Student: How does a nanobody grip a site made largely of loops, where acidic, basic and greasy side chains sit among glycines? The target is a thioredoxin from Halobacteriales.

Target: MTTAEELDRPVPLDSQTELDDFLANHDRVLVEFYTDGCGICQSMEPVLSGVARSADVAVATMNPRDDPPLVEEYDVRSVPKLLYFEDGDLVDTREDGFVPADDLLELIGE

Starting nanobody: QVQLVESGGGLVQAGGSLRLSCAASGSIISVSIMGWYRQAPGKQRELVAAISSSGRAYYADSVKGRFTLSRDNAKNTVYLQMNSLKPEDTAVYYCNVDGLDTYWGQGTQVTVSS

A model of the two together, with the target as the first chain:
């Protein structure tokens, strides 16, 4: 079950526990890992906001420095890293720099 | 650690070209995003172009079509070819490696005279 506010914009999460809860409450989830100094991550913000408003996917953002074990759990080598989940299962990822809107829609099956 | 050695900056007339290079050392470079930022006087540092280890490149709108970024993974080196330079491109250009940590070069001045 999703809330209207979470569907309208990316939701910041700051721990594995919050991620687990988010995955439990949404059928399709897109997560971006970012860090504060990452310029490409800043360029991704409008793309992620657009997807959150227009696609049937819940979007979240996480800074793995807020919960460092996330780095090893999801093999985060660089940011931005995008993770796509269906029904709590990791389906696909992108860790190759900027992801244009068309590629992001393809990642989530649209 | 990661060390970045930049070269290629200078003074050029509008319409001219410059090629910047940045050599990086460190084992994490093979999986990291490398690129260039710039900072003009009185402005915030901005991303100009970045390229992943797989060769996927991003360009700021202000430089698309004029700047080309390429990467030699064997040498851990990126090259920024800057064509059709404008006075607005005047800035200090910083080489950057983005992984989980961010590493910066010392900066190289590019000055484009009208």
């Amino acid at each position: 079950m999703t809330t209207a506010e979470e569907l309208d914009r990316p939701v910041p999460l700051d721990s594995q526990t919050e991620l687990d809860d988010f995955l439990a409450n949404h059928d399709r989830v897109l997560v971006e890992f970012y860090t504060d100094g990452c310029g490409i991550c800043q360029s991704m913000e409008p793309v992620l906001s657009g997807v959150a408003r227009s696609a049937d996917v819940a979007v979240a953002t996480m800074n793995p420095r807020d919960d460092p074990p996330l780095v090893e759990e999801y093999d985060v080598r660089s940011v931005p890293k995008l993770l796509y989940f269906e029904d709590g299962d990791l389906v696909d990822t992108r860790e190759d720099g900027f992801v244009p809107a068309d590629d992001l829609l393809e990642l989530i099956g649209e | 650690q990661v060390q970045l050695v930049e070269s290629g900056g200078g003074l050029v007339q509008a319409g001219g070209s410059l090629r910047l290079s940045c050599a990086a050392s460190g084992s994490i470079i093979s999986v990291s995003i490398m690129g260039w930022y710039r900072q003009a006087p009185g402005k915030q540092r901005e991303l100009v172009a970045a390229i992943s280890s797989s060769g996927r490149a991003y360009y700021a709108d202000s430089v698309k079509g004029r700047f080309t970024l390429s990467r030699d993974n064997a040498k851990n080196t990126v090259y920024l070819q800057m064509n059709s330079l404008k006075p607005e491109d005047t800035a200090v250009y910083y080489c950057n490696v983005d992984g989980l940590d961010t590493y910066w070069g010392q900066g190289t001045q590019v000055t484009v005279s009208s």

Tutor: It has to repay any polar group it buries with a new partner. The structures and binding effects here are all computed, and none is measured. Numbering runs sequentially along each chain, without an antibody scheme. Each mutant is compared with the baseline, the best design so far.

Student: The starting design has no reliable pose, so no contacts to go on. Is changing its Ser52 to Gly in CDR2 and Asp98 to Asn in CDR3 favourable?

Tutor: Yes, the prediction is favourable, and this becomes the baseline. Gly52 grazes the target's Glu95 and Asp96, while Asn98 makes a backbone hydrogen bond to the target's Ser78. Less bulk or less negative charge may help, but neither mutation can take sole credit.

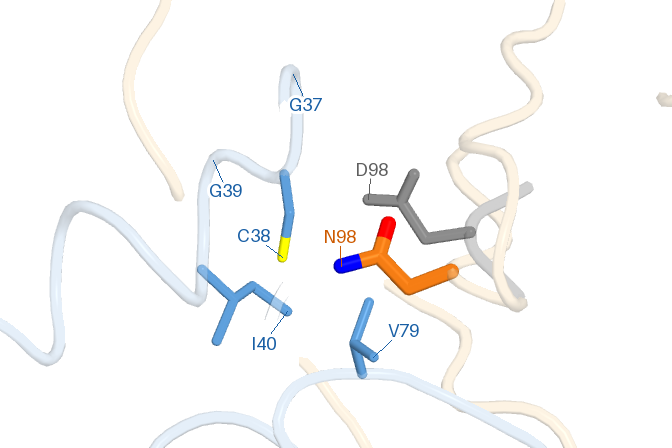
Asp98 to Asn near the target's Cys38, Ile40 and Val79, with the old side chain gray, the new one orange and target residues blue. Throughout, dashed lines are the polar contacts of just the one model drawn; only those that persist from model to model count as bonds in the text.

Student: Thr102 in CDR3 brushes the target's Gly37 and Cys38. What is the expected effect of Thr102 to Leu?

Tutor: It is expected to diminish binding. Leucine rests against Gly37, and the binder's Asn98 gains a backbone bond to the target's Val79. However, binder Leu47 leaves target Ile40, and binder Leu100 loses its bond to target Thr35. The larger side chain probably displaces the loop.

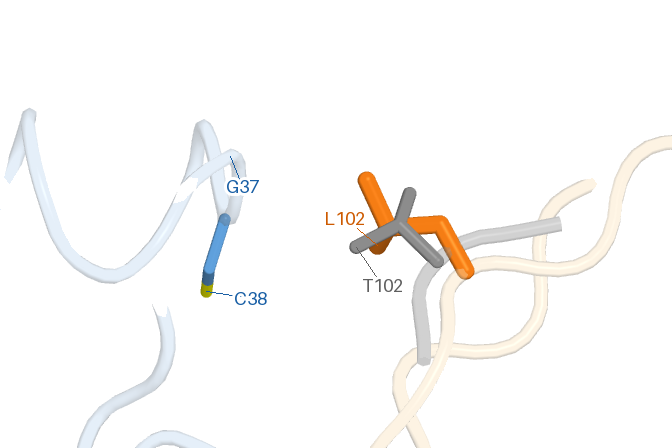
Thr102 to Leu beside the target's Gly37 and Cys38.

Student: Also in CDR3, Gly99 lies lightly against target residues Arg77 to Val79, and Asp101 forms a salt bridge with target Arg65. Which way does binding move with Gly99 to Leu and Asp101 to Leu?

Tutor: Sharply downward in the prediction, with no dependable pose left. Crowding at 99, the lost charge pair at 101, or both could be responsible.

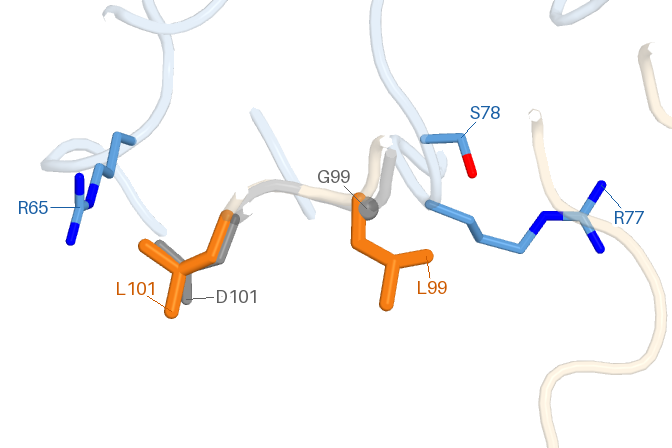
Gly99 to Leu and Asp101 to Leu, with the target's Arg65, Arg77 and Ser78.

Student: Ile33 in CDR1 bonds through its backbone to target Ser78 and packs against that residue, Glu95, Asp96 and Gly97. Is Ile33 to Pro favourable?

Tutor: It is predicted to be neutral, so the baseline stays. Proline, which lacks a backbone NH, loses the hydrogen bond but still touches Ser78 and Gly97. The binder's Tyr37 gains bonds to the target's Gly39 and Ser43, which may offset the losses.

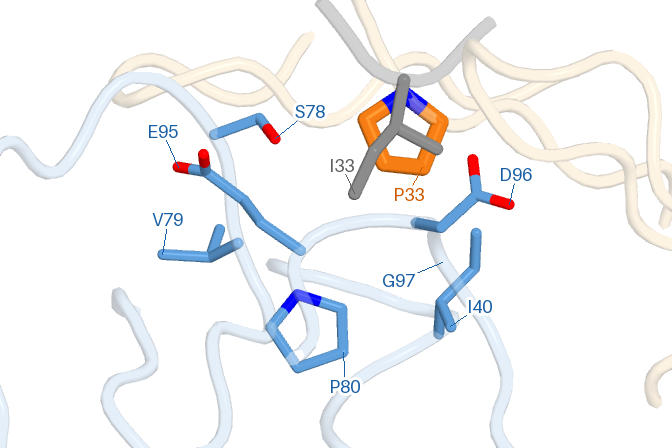
Ile33 to Pro among the target's Ser78, Glu95, Asp96 and Gly97.

Student: Back at the binder's Thr102, with its faint touch on target Gly37 and Cys38, what should Thr102 to Ser do?

Tutor: It is expected to enhance binding, and it joins the baseline. Serine hydrogen-bonds to the backbone of Gly37. Shedding the methyl group plausibly lets the hydroxyl approach, which suggests a tight spot, as leucine did.

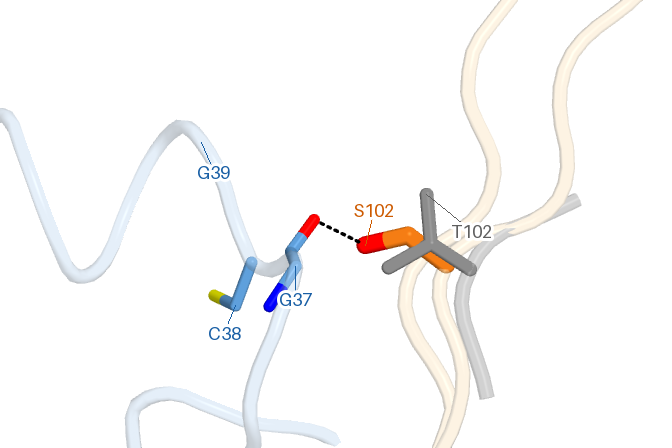
Thr102 to Ser beside the target's Gly37, Cys38 and Gly39.

Student: The binder's Gly52 only grazes target Glu95 and Asp96. In which direction does Gly52 to Lys take binding?

Tutor: Steeply downward, by the model's estimate. Lysine does form a salt bridge with Asp96 and a bond to the Glu95 backbone. But the binder's Ile33 loses its packing on both, and its Ser53 loses a backbone bond to Glu95. The charge pair apparently cannot pay for the room lysine takes.

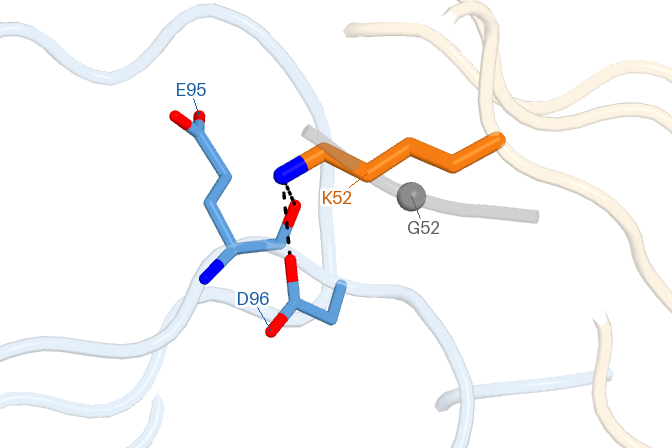
Gly52 to Lys with the target's Glu95 and Asp96.

Student: Ser32 in CDR1 hydrogen-bonds to target Glu95 and, through its backbone, to Ser78. Is Ser32 to Thr a favourable change?

Tutor: It comes out as neither favourable nor harmful in the model, and is not kept. Threonine retains both partners, adds a bond to Ser78 and leans on the target's Arg77. The preserved hydroxyl probably does much the same job.

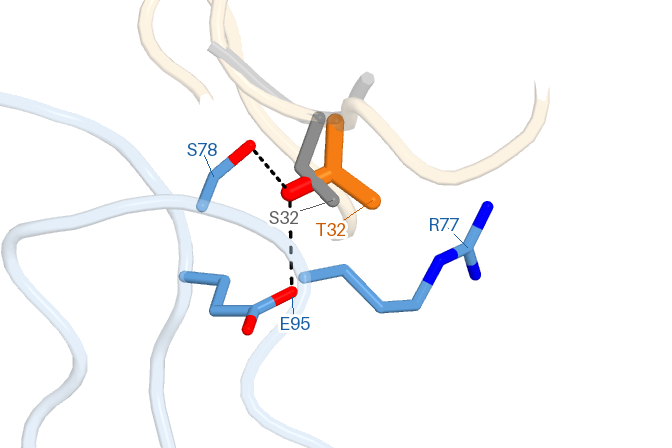
Ser32 to Thr with the target's Arg77, Ser78 and Glu95.

Student: Ala50 in CDR2 just reaches the target's Ile40. What do you expect from Ala50 to Arg?

Tutor: Binding is expected to fall greatly, and no convincing pose remains. A long, charged side chain probably fits poorly beside that hydrophobic residue.

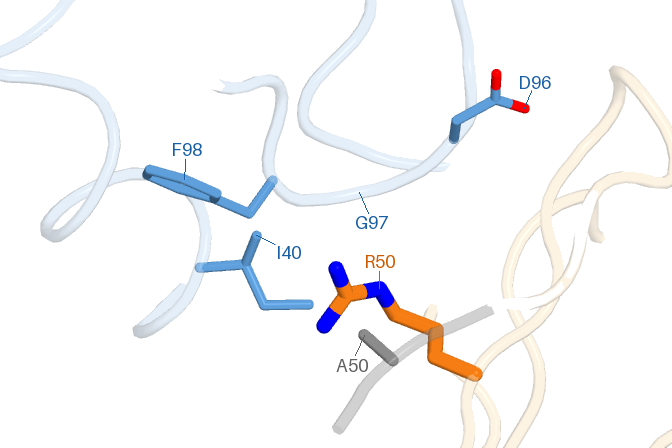
Ala50 to Arg near the target's Ile40, Asp96 and Phe98.

Student: Leu100 in CDR3 packs against target Val71 and Val76, while its backbone bonds to Thr35 and Arg65. Which way does Leu100 to Gly go?

Tutor: Far downward in predicted binding, without a settled pose. Glycine could still offer backbone bonds, so the likely costs are the missing hydrophobic contact and a floppier loop.

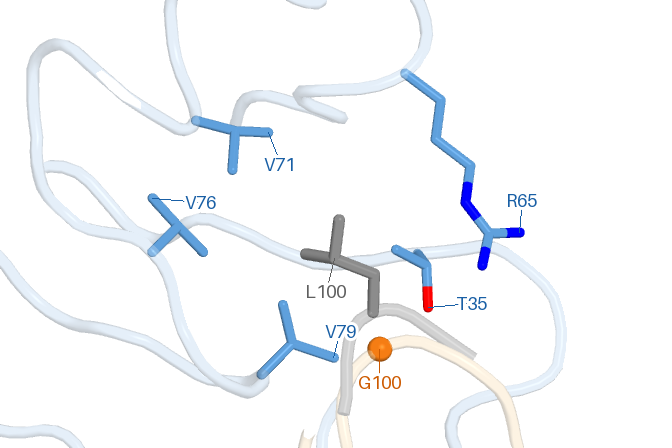
Leu100 to Gly with the target's Thr35, Arg65, Val71 and Val76.

Student: Arg56 in CDR2 forms a salt bridge with target Asp103 but also sits near the like charge of target Arg94. Is Arg56 to Val favourable?

Tutor: The prediction is neutral, and arginine stays. Valine makes no lasting contact with the target. Perhaps the attraction and repulsion roughly cancelled, so removing both changes little.

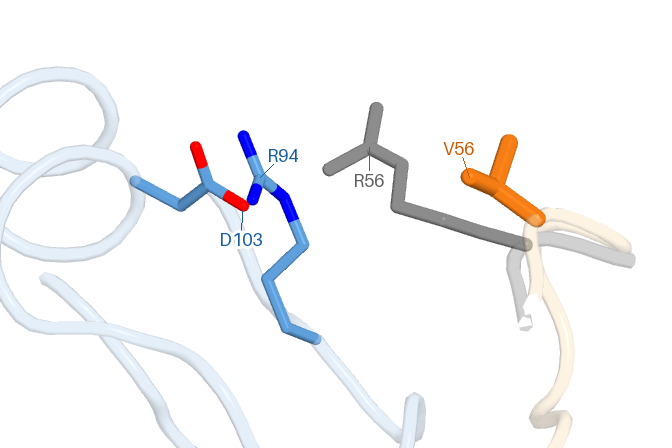
Arg56 to Val with the target's Arg94 and Asp103.

Student: The binder's Gly52 skims target Glu95 and Asp96, and its Ser102 bonds to target Gly37. What is expected of Gly52 to Ala together with Ser102 to Thr?

Tutor: They are expected to weaken binding severely, and the pose becomes uncertain. Each adds a methyl group where space may be short. Threonine already fared worse than serine at 102, but alanine's share cannot be separated here.

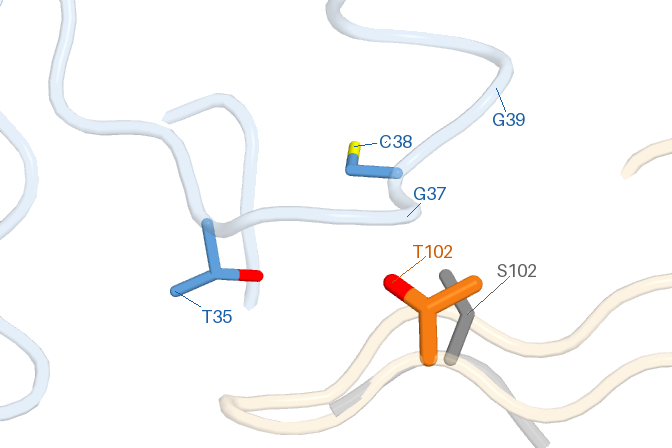
Ser102 to Thr beside the target's Thr35, Gly37 and Cys38.

Student: Take the binder's Arg56 again, near target Arg94 and paired with Asp103. What direction does Arg56 to Gly give?

Tutor: Strongly downward, as computed. Glycine hardly reaches the target's Asp96, and the binder's Ser53 loses its bonds to the target's Glu95 backbone. Valine gave up the salt bridge without harm, so added flexibility in CDR2 is the likelier cause.

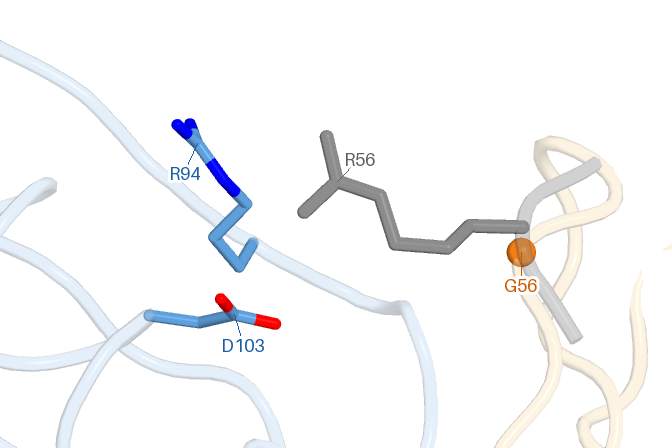
Arg56 to Gly with the target's Arg94 and Asp103.

Student: The binder's Ser102 bonds to the backbone of target Gly37. Would Ser102 to Asn be favourable?

Tutor: No, it is predicted to be very unfavourable. Asparagine keeps that bond, but the backbone pairing with target Val79 shifts from binder Gly99 to Asn98, and binder Leu100 lets go of target Thr35. As with leucine, extra bulk seems to push CDR3 out of place.

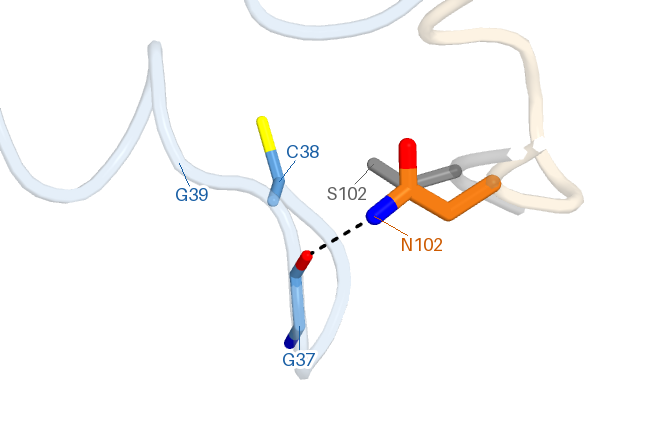
Ser102 to Asn beside the target's Gly37, Cys38 and Gly39.

Student: The binder's Ser32 bonds to target Ser78 and Glu95, and its Leu100 rests on target Val71 and Val76. What effect should Ser32 to His with Leu100 to Glu have?

Tutor: A large loss of binding is expected, with no trustworthy pose. Putting a carboxylate against valines is probably costly, consistent with the glycine result at 100, though histidine may contribute too.

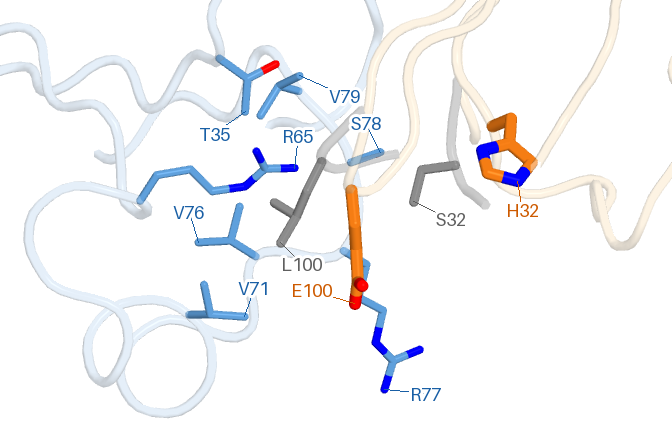
Leu100 to Glu and Ser32 to His, with the target's Val71, Val76, Arg77 and Ser78.

Student: The binder's Ile33 contacts target Ser78 and Glu95 through Gly97, and its Gly52 brushes Glu95 and Asp96. Where does binding go with Ile33 to Thr and Gly52 to Ala?

Tutor: There is no clear directional change in the prediction, so the baseline holds. Thr33 bonds to the target's Val79 backbone and packs on Gly97. Ala52 rests on target Asp96, which gains a salt bridge with binder Arg56, while binder Ser53 and Ser54 lose hydrogen bonds. Alanine is thus tolerated in this combination, though a gain from one mutation could mask a loss from the other.

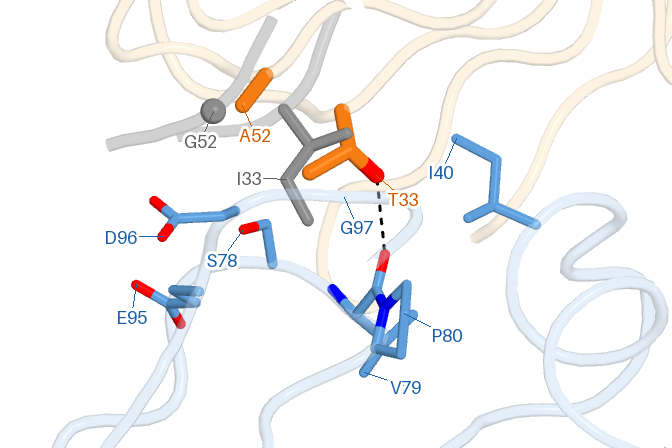
Ile33 to Thr and Gly52 to Ala, with the target's Val79, Asp96 and Gly97.

Student: Starting again from the binder's Ile33, against target Ser78 and Glu95 through Gly97, is Ile33 to Asn favourable?

Tutor: Yes, highly favourable by prediction, and it becomes the baseline. Asn33 bonds to the target's Val79 backbone and packs on Gly97. The binder's Asn96 gains bonds to the backbone of target Gly39 and Ile40, and its Asn98 settles on Cys38, although binder bonds to Ser78 and Glu95 are lost. An amide may suit this exposed backbone better than a hydrocarbon. Thr33 had the same partners, however, so those contacts alone do not explain the size of the gain.

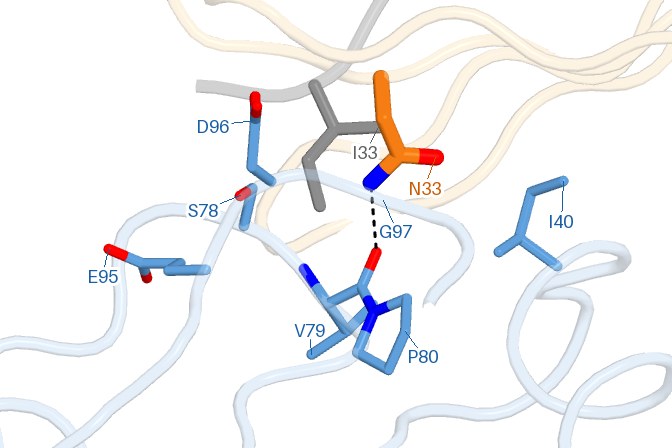
Ile33 to Asn among the target's Ser78, Val79 and Gly97.

Student: Which design is best overall?

Tutor: That one, carrying Ile33 to Asn, Ser52 to Gly, Asp98 to Asn and Thr102 to Ser. It is predicted to bind far better than the start, with a confidently modelled interface.

Final nanobody: QVQLVESGGGLVQAGGSLRLSCAASGSIISVSNMGWYRQAPGKQRELVAAIGSSGRAYYADSVKGRFTLSRDNAKNTVYLQMNSLKPEDTAVYYCNVNGLDSYWGQGTQVTVSS

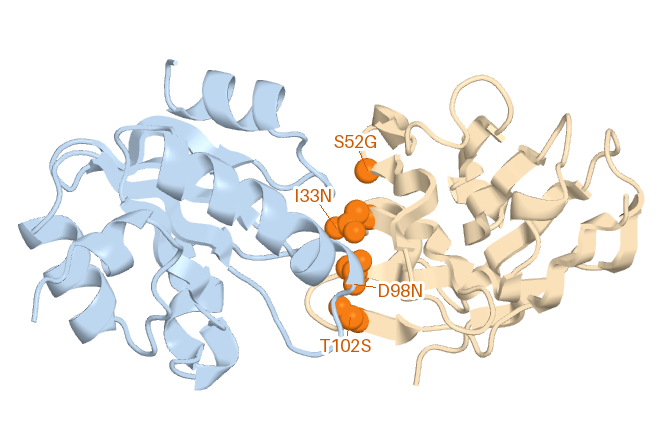
The final complex, with the target pale blue, the binder pale orange and side chains that differ from the start as orange spheres.

Student: So what does this target want from a binder?

Tutor: The predictions favour polar partners for its exposed backbone. The binder's Asn33 and Gly99 bond to target Val79, while its Tyr37, Asn96 and Trp104 bond along target Gly37, Gly39 and Ile40. Binder Ser53 and Ser54 hold target Asp96, and binder Asp101 pairs with target Arg65.

They also favour a hydrophobic side chain at binder position 100, where leucine lies against target Val71 and Arg65. Binder Leu47 and Tyr58 cover target Phe98.

Small residues do best at binder positions 52 and 102, with glycine and serine preferred, and alanine is the safer choice at 50. Avoid long charged side chains at 50 and 52, glycine at 56 or 100, and leucines replacing Gly99 and Asp101 together. A new salt bridge or packing contact is not predicted to help if it unseats the contacts around it.